# Antibody Fv design against a Streptomyces DUF5133 domain-containing protein

The target is a DUF5133 domain-containing protein from Streptomyces.

Target sequence: MLLPDKPQVAFLLERYRAWERLMLANPSNGTVRGRFEDTAYTLCVLMGRRSAREAALAAEHYLGTRKSPCTVSDPLG

Starting Fv, numbered sequentially along each chain: VH: QVQLQQSGPRLVRPSQTLSLTCAISGDSVTSRGIDWNWIRQSPSRGLEWLGYTGYSSSFYNDYAVSVKSRITVNPDTSRNQFTLQLNSVTPEDTALYYCARGNYRYLFDYWGQGTLVTVSS VL: QSALTQPASVSGSPGQSITISCTGTSSDIGRSNSVSWYQQHPDKAPKVLLYYASSRPSGVSSRFSGSKSGNTASLTISGLQAEDQADYHCSSEDSSGKYVFGGGTKLTVL

The two are predicted to dock like this:
Amino acid sequence: MLLPDKPQVAFLLERYRAWERLMLANPSNGTVRGRFEDTAYTLCVLMGRRSAREAALAAEHYLGTRKSPCTVSDPLG
Amino acid sequence: QVQLQQSGPRLVRPSQTLSLTCAISGDSVTSRGIDWNWIRQSPSRGLEWLGYTGYSSSFYNDYAVSVKSRITVNPDTSRNQFTLQLNSVTPEDTALYYCARGNYRYLFDYWGQGTLVTVSS
Amino acid sequence: QSALTQPASVSGSPGQSITISCTGTSSDIGRSNSVSWYQQHPDKAPKVLLYYASSRPSGVSSRFSGSKSGNTASLTISGLQAEDQADYHCSSEDSSGKYVFGGGTKLTVL
Repeated sequence: MLLPDKPQVAFLLERYRAWERLMLANPSNGTVRGRFEDTAYTLCVLMGRRSAREAALAAEHYLGTRKSPCTVSDPLG
Repeated sequence: QVQLQQSGPRLVRPSQTLSLTCAISGDSVTSRGIDWNWIRQSPSRGLEWLGYTGYSSSFYNDYAVSVKSRITVNPDTSRNQFTLQLNSVTPEDTALYYCARGNYRYLFDYWGQGTLVTVSS
Repeated sequence: QSALTQPASVSGSPGQSITISCTGTSSDIGRSNSVSWYQQHPDKAPKVLLYYASSRPSGVSSRFSGSKSGNTASLTISGLQAEDQADYHCSSEDSSGKYVFGGGTKLTVL
């Protein structure tokens, strides 16, 4: 199985976080919601997860940017 | 292979509506992670993004501030195409109009052939 | 006016390296992680050279490289060749999710 491209994973994770922030600030805006859902779906497909939360955590782990409460990187799944 | 085929009139009178169509083959107007864009080009303004339609649980749109009051981009799932409507045109809307596929890497990877639209009396 | 500023023209000789800049505001490009570059030959649609400021699609020569620092992105073309003579455009997704372009740069290979 081919590993996902790290620059692409980093880009999509950062974009997901940016749109998540915009969504929280503008919950009734249809364009913001559509873009957020699109980035969430794309991140799920890239990371092979069923939820955006799990996909984001997997992406953070894959990039080495996620710390656990005990300062140990969370393993996949 | 994805192909975008444009059609529409090349001459429009001032104050009328410019309407162009972009037919999609090799992909779908409802594809997730994709938005369907109109971009125009003129010697004085260069490339200018106008707006898009995208799909998630339903269609959504966004438009450039400069044309927001005059533009509509409409998807058509039955014909697998999308259209540009730009109302109340002036000679400043004279340009080469492109449709383009925007993918989840936020790049325009496939472009139509271009339609030079002249707005004049 | 274009949201992103590029030099109107640049020139170089075969074998040289040249750099094209693309500058905008913090909201137009500085916070963006989706800067892309396009090459356009006469009478043709633009073709993507770089996305993500520095990533190359399959089939694009490694002579094309890019970077971004603050509000400025750069395209560098090394080992200039005659076929590199074209227009070059930068693009970014701004902080509101809209796309913006630079004014374009005409590259002449002397």

All structures and binding effects described here are computed predictions, and none has been measured.

## Heavy-chain CDR-H2 and light-chain CDR-L1

The first design makes the heavy-chain change Y60E, replacing a tyrosine that lies against target T31, G34 and R35. Predicted affinity falls sharply, and the starting Fv remains the baseline. The variant cannot be placed reliably on the target, so its contacts are unknown. A glutamate might seem a natural partner for target R35, but its charge apparently cannot replace the broad surface of the ring.

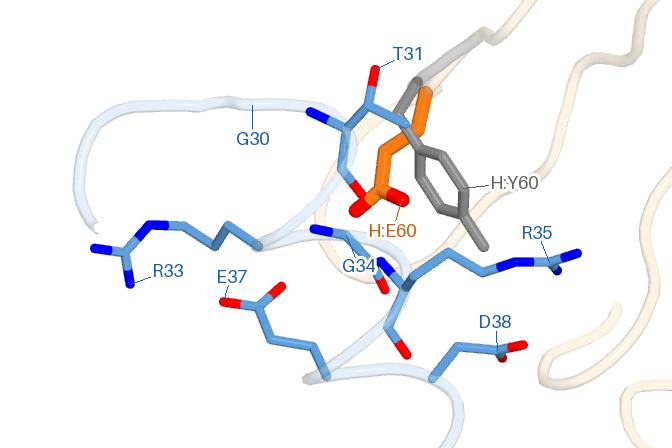
Heavy-chain Y60E is overlaid on the earlier design's pose near target T31, G34 and R35, with the old side chain gray, the new one orange and target residues blue. These views use one predicted model apiece and draw its polar contacts as dashes; the discussion ignores those that don't recur across predictions.

Heavy-chain S56F replaces a serine that touches target E37 and hydrogen-bonds to it. This design is strongly disfavored by the calculation and is dropped. No dependable binding geometry emerges. Phenylalanine has no hydroxyl to offer the carboxylate, and it is probably too bulky for a site so close to the target helix.

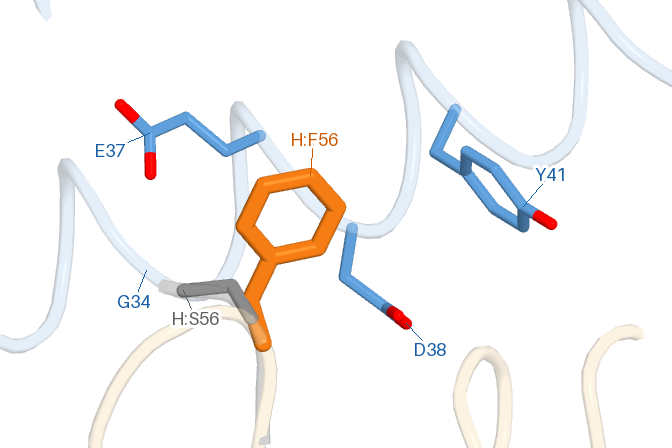
Heavy-chain S56F is shown with target G34, E37, D38 and Y41.

Heavy-chain Y55Q alters the neighboring tyrosine, which only grazes target D38. Predicted binding is improved, and the design becomes the baseline. The glutamine is just as marginal to target D38, but heavy-chain S56 now rests against target G34. The benefit may therefore be indirect, with removal of the ring letting the loop settle closer to the helix.

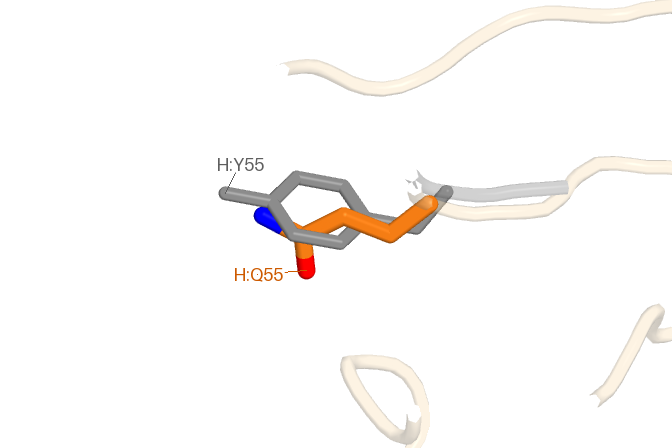
Heavy-chain Y55Q is shown with no target residue near enough to draw.

Light-chain S32G removes a CDR-L1 side chain at the very edge of target F11. Predicted affinity decreases, so the serine stays. Glycine makes similarly faint contact with target F11, and the contacts do not explain the loss.

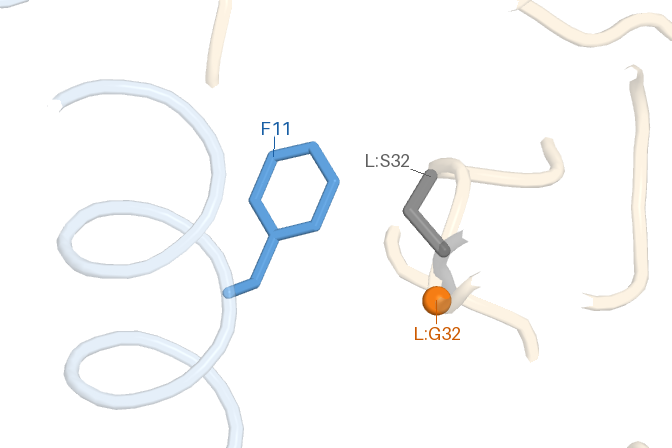
Light-chain S32G is shown beside target F11.

Heavy-chain Y60N returns to the tyrosine that, in the current baseline, covers target G34, R35 and D38 and hydrogen-bonds to R35. Predicted binding is much weaker, and the change is discarded. Again the model finds no reliable placement. Since both an acidic and a neutral polar replacement fare badly, loss of the aromatic surface is a likelier cause than charge.

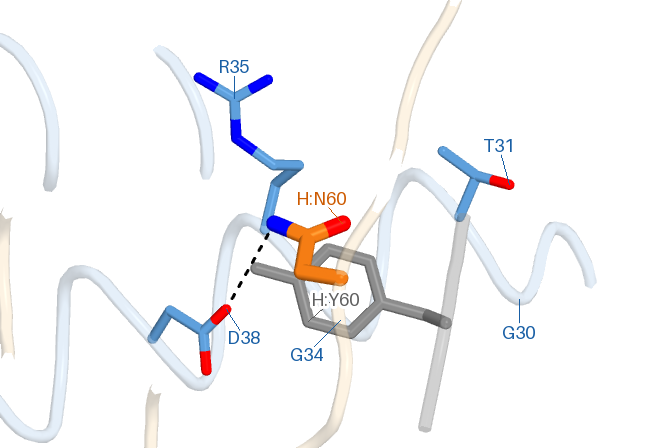
Heavy-chain Y60N is shown with target T31, G34, R35 and D38.

## Light-chain loops around target F11

Light-chain Y52I exchanges a CDR-L2 tyrosine that sits against target P7, Q8 and F11. Predicted affinity rises, and the change joins heavy-chain Y55Q in the baseline. Isoleucine keeps the contacts with target Q8 and F11 but gives up P7, while heavy-chain R105 gains contact with target Q8. A compact hydrophobic side chain seems sufficient beside the phenylalanine and may leave more room for CDR-H3.

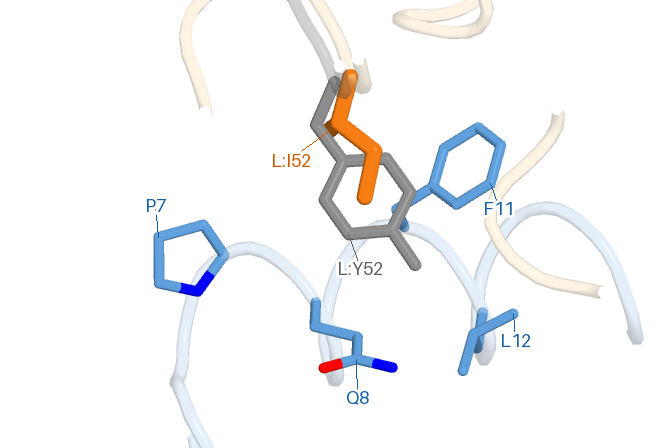
Light-chain Y52I is shown with target P7, Q8, F11 and L12.

The next design applies light-chain S32G to this new baseline, where the serine still only brushes target F11. Predicted binding is essentially unchanged, and the change is not kept. The glycine now lies at the fringe of target E14. Its earlier penalty appears to depend on the surrounding residues, although it offers no gain in either setting.

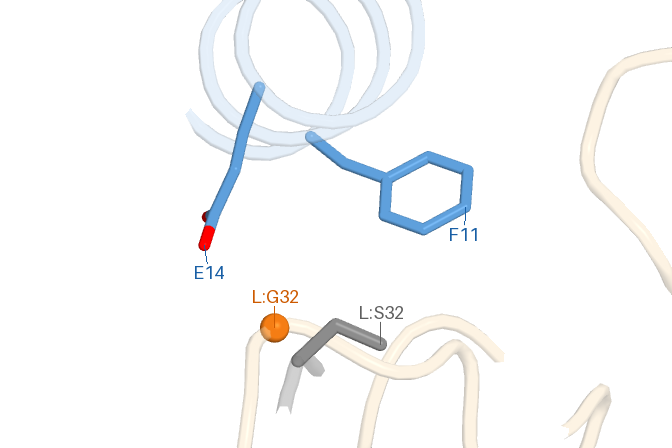
Light-chain S32G is shown with target F11 and E14.

## The region around target R35

Heavy-chain D35Q replaces a CDR-H1 aspartate that forms a salt bridge with target R35. Predicted affinity increases, and the change is carried into the baseline. Glutamine makes only glancing contact with target R35 and D38, but the surrounding interactions rearrange. Heavy-chain Y106 gains a hydrogen bond to target W19, light-chain S32 meets target R15, and light-chain E93 recovers the salt bridge to target R35 seen in the starting Fv.

In exchange, heavy-chain Y52 no longer leans on target R35, heavy-chain Y60 loses its hydrogen bond to that arginine, and heavy-chain R105 loses its packing against target Q8. Burying a carboxylate costs favorable interactions with water, so the aspartate may be worth less than it appears when another acid can serve the same arginine.

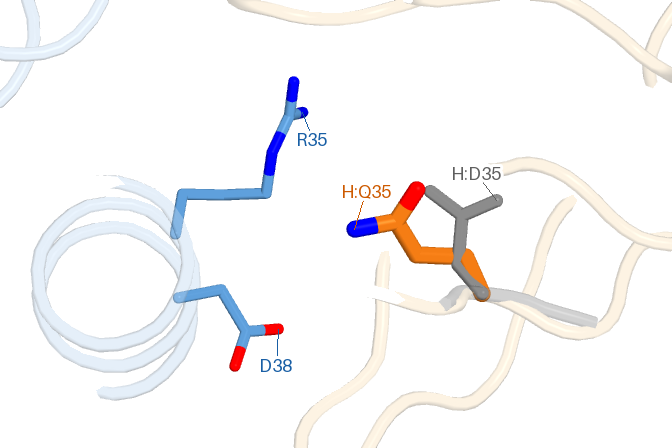
Heavy-chain D35Q is shown with target R35 and D38.

Light-chain G97Y adds a ring at a CDR-L3 position whose backbone hydrogen-bonds to target R35. Predicted affinity stays about level, and the glycine is retained. The tyrosine reaches target R15, W19 and L22. Elsewhere, heavy-chain Y104 and R105 gain packing against target L12 and Q8, respectively, and light-chain Y51 hydrogen-bonds to target Q8. The backbone bond to target R35 disappears, however, as does the contact of light-chain S32 with target R15, so gains and losses plausibly cancel.

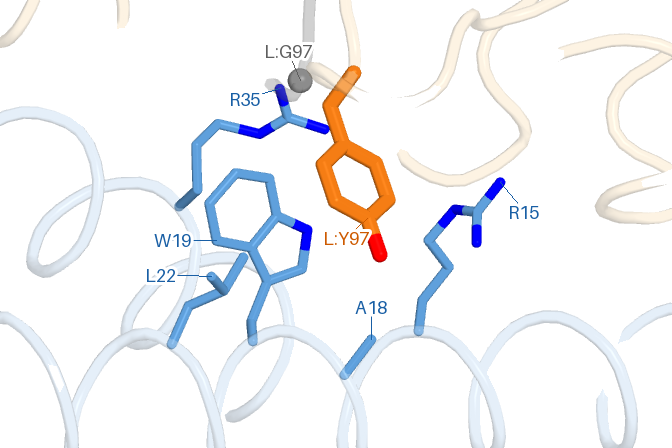
Light-chain G97Y is shown with target R15, W19, L22 and R35.

Heavy-chain Y52D puts an acid in place of a tyrosine that hydrogen-bonds to target R35. Predicted binding is reduced, and the baseline stands. Both the new aspartate and heavy-chain D62 form salt bridges with target R35, but heavy-chain Y106 loses its hydrogen bond to it. Heavy-chain Y60 also parts from target T31, and light-chain S32 from target R15. The extra charge pairing probably fails to repay the disturbance to these neighbors.

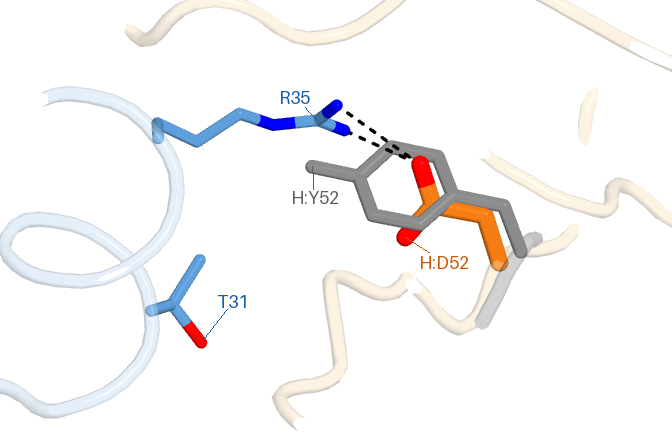
Heavy-chain Y52D is shown with target T31 and R35.

Heavy-chain N61Q lengthens a residue that hydrogen-bonds to target T31 through its backbone. The calculation shows no clear preference, so the asparagine stays. Glutamine keeps the same bond, and heavy-chain Y104 picks up contact with target L12. A neutral result is consistent with an interaction that does not use the side chain.

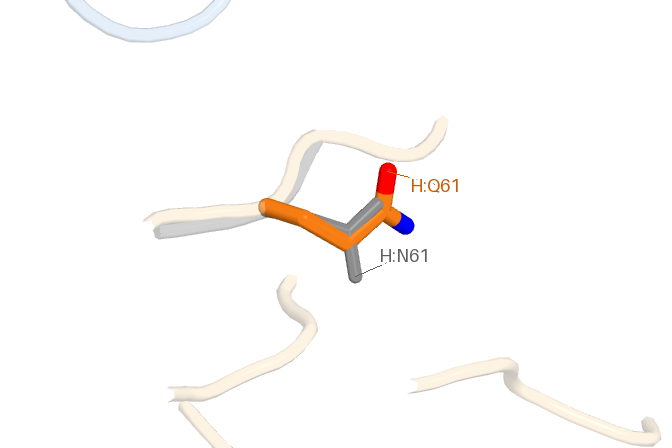
Heavy-chain N61Q is shown with no target residue within drawing distance.

Light-chain E93D shortens the CDR-L3 acid that forms salt bridges with target R15 and R35. Predicted binding is about the same, and the change is set aside. Aspartate scarcely reaches target R15 and makes neither bridge. Light-chain S32 also loses contact with target R15, and light-chain G97 loses its backbone bond to target R35. The contacts do not explain why these losses cost so little.

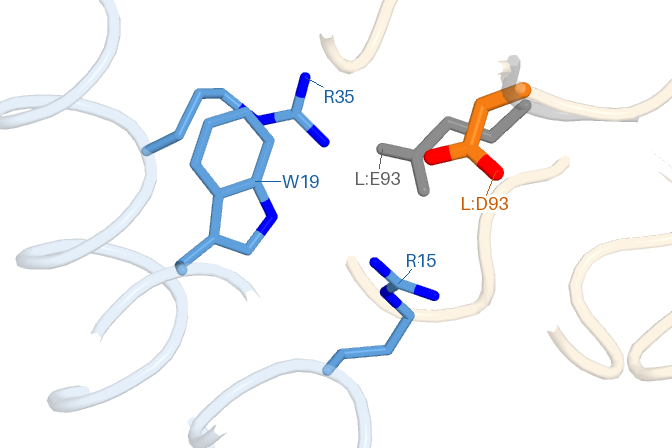
Light-chain E93D is shown with target R15, W19 and R35.

## Contacts with target Q8, F11, Y41 and T42

Heavy-chain R105Q removes the charge from a CDR-H3 residue that hydrogen-bonds to target Q8. Predicted affinity holds roughly steady, and the arginine remains in the baseline. Glutamine also bonds to target Q8, suggesting that a neutral polar group can do the same job.

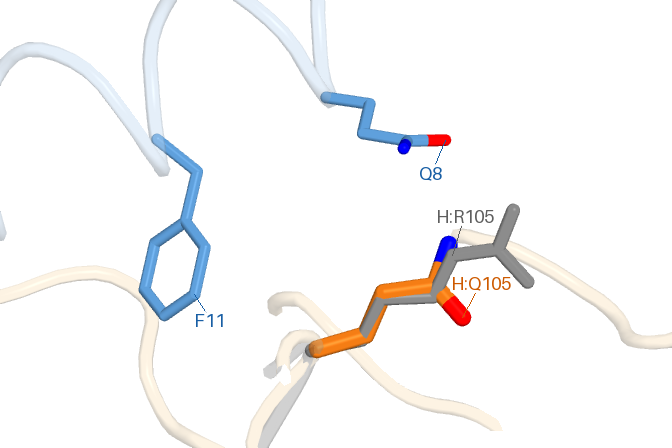
Heavy-chain R105Q is shown with target Q8 and F11.

Heavy-chain R32H replaces a CDR-H1 arginine that forms a salt bridge with target D38 and lies along target Y41. The design is neither favored nor disfavored by the calculation and is not adopted. Histidine stays against target Y41 without the salt bridge, while heavy-chain Y104 gains contact with target L12. Either the charge pair contributes little or the added packing may offset its loss.

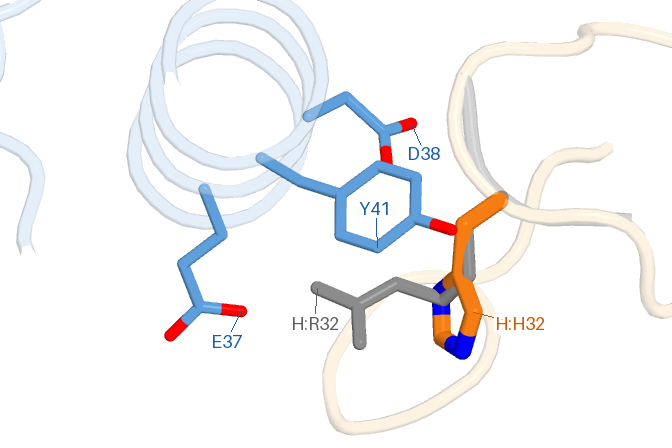
Heavy-chain R32H is shown with target E37, D38 and Y41.

Heavy-chain Y104N substitutes a small amide for a CDR-H3 ring that contacts target Q8 and T42. Predicted binding is effectively unchanged, leaving the baseline as it is. Asparagine hydrogen-bonds to target R35, T42 and the backbone of D38, and fits against D38 and T42. Light-chain Y51 also gains a bond to target Q8. The new hydrogen bonds may only compensate for the lost ring and the bonds to water that they replace.

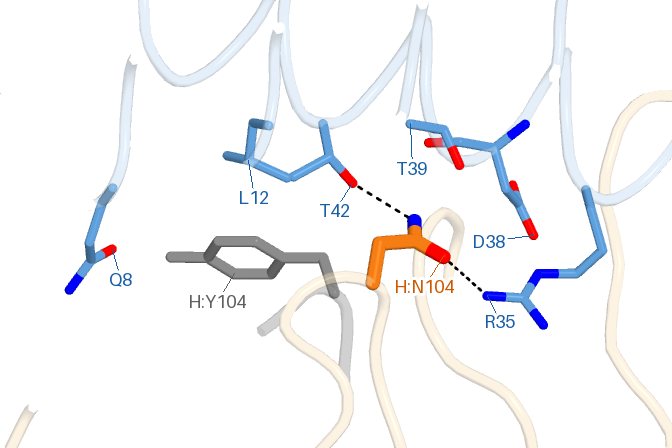
Heavy-chain Y104N is shown with target Q8, R35, D38 and T42.

Light-chain S34A removes the hydroxyl from a serine that abuts target F11. There is little difference in predicted affinity, and the serine is kept. Alanine maintains the contact, and heavy-chain R105 gains packing against target Q8. The hydroxyl appears dispensable next to this nonpolar ring.

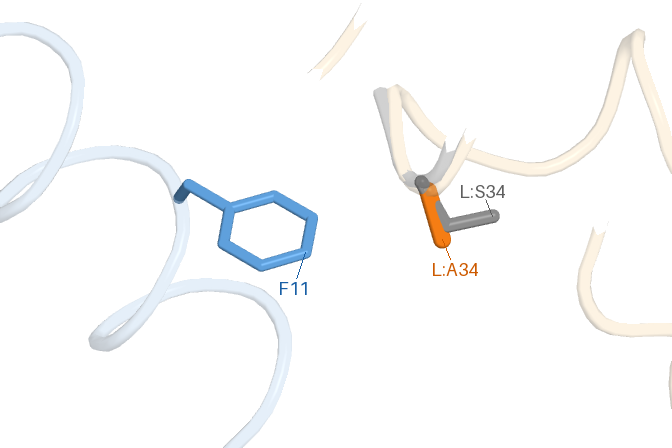
Light-chain S34A is shown beside target F11.

## The interface as a whole

The best design overall combines heavy-chain D35Q and Y55Q with light-chain Y52I. Its predicted binding is much stronger than that of the starting Fv, and its interface is modelled with confidence.

Final Fv: VH: QVQLQQSGPRLVRPSQTLSLTCAISGDSVTSRGIQWNWIRQSPSRGLEWLGYTGQSSSFYNDYAVSVKSRITVNPDTSRNQFTLQLNSVTPEDTALYYCARGNYRYLFDYWGQGTLVTVSS VL: QSALTQPASVSGSPGQSITISCTGTSSDIGRSNSVSWYQQHPDKAPKVLLYIASSRPSGVSSRFSGSKSGNTASLTISGLQAEDQADYHCSSEDSSGKYVFGGGTKLTVL

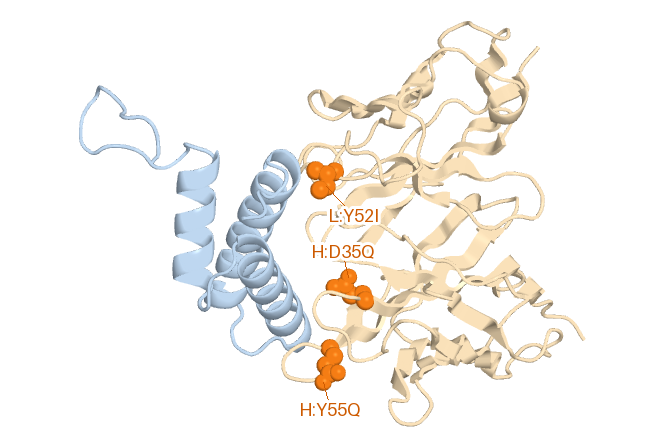
The whole final complex is shown with the target pale blue, the binder pale orange and side chains that differ from the start as orange spheres.

Along the target helix from T31 to D38, the predictions favor an aromatic ring at heavy-chain position 60 and a small hydrogen-bonding residue at heavy-chain position 56, which engages target E37 alongside heavy-chain S57. Glutamine is preferred to tyrosine at heavy-chain position 55. Around target R35, they favor neutral glutamine at heavy-chain position 35 and tyrosine at heavy-chain position 52 over aspartate at either site.

Beside target F11, the predictions favor isoleucine over tyrosine at light-chain position 52 and accept serine or alanine at light-chain position 34. Heavy-chain Y106 links target F11, R15, W19 and R35 and looks central, although no design tests it. Heavy-chain positions 32, 61, 104 and 105 and light-chain positions 93 and 97 each tolerate the substitution tried, without clear benefit.

The changes to avoid, according to the predictions, are smaller polar replacements for heavy-chain Y60, a bulky hydrophobe in place of heavy-chain S56, and extra acid crowded against target R35. Glycine at light-chain position 32 is neutral at best. On this surface, the calculation favors preserving close fit over simply adding salt bridges or hydrogen bonds.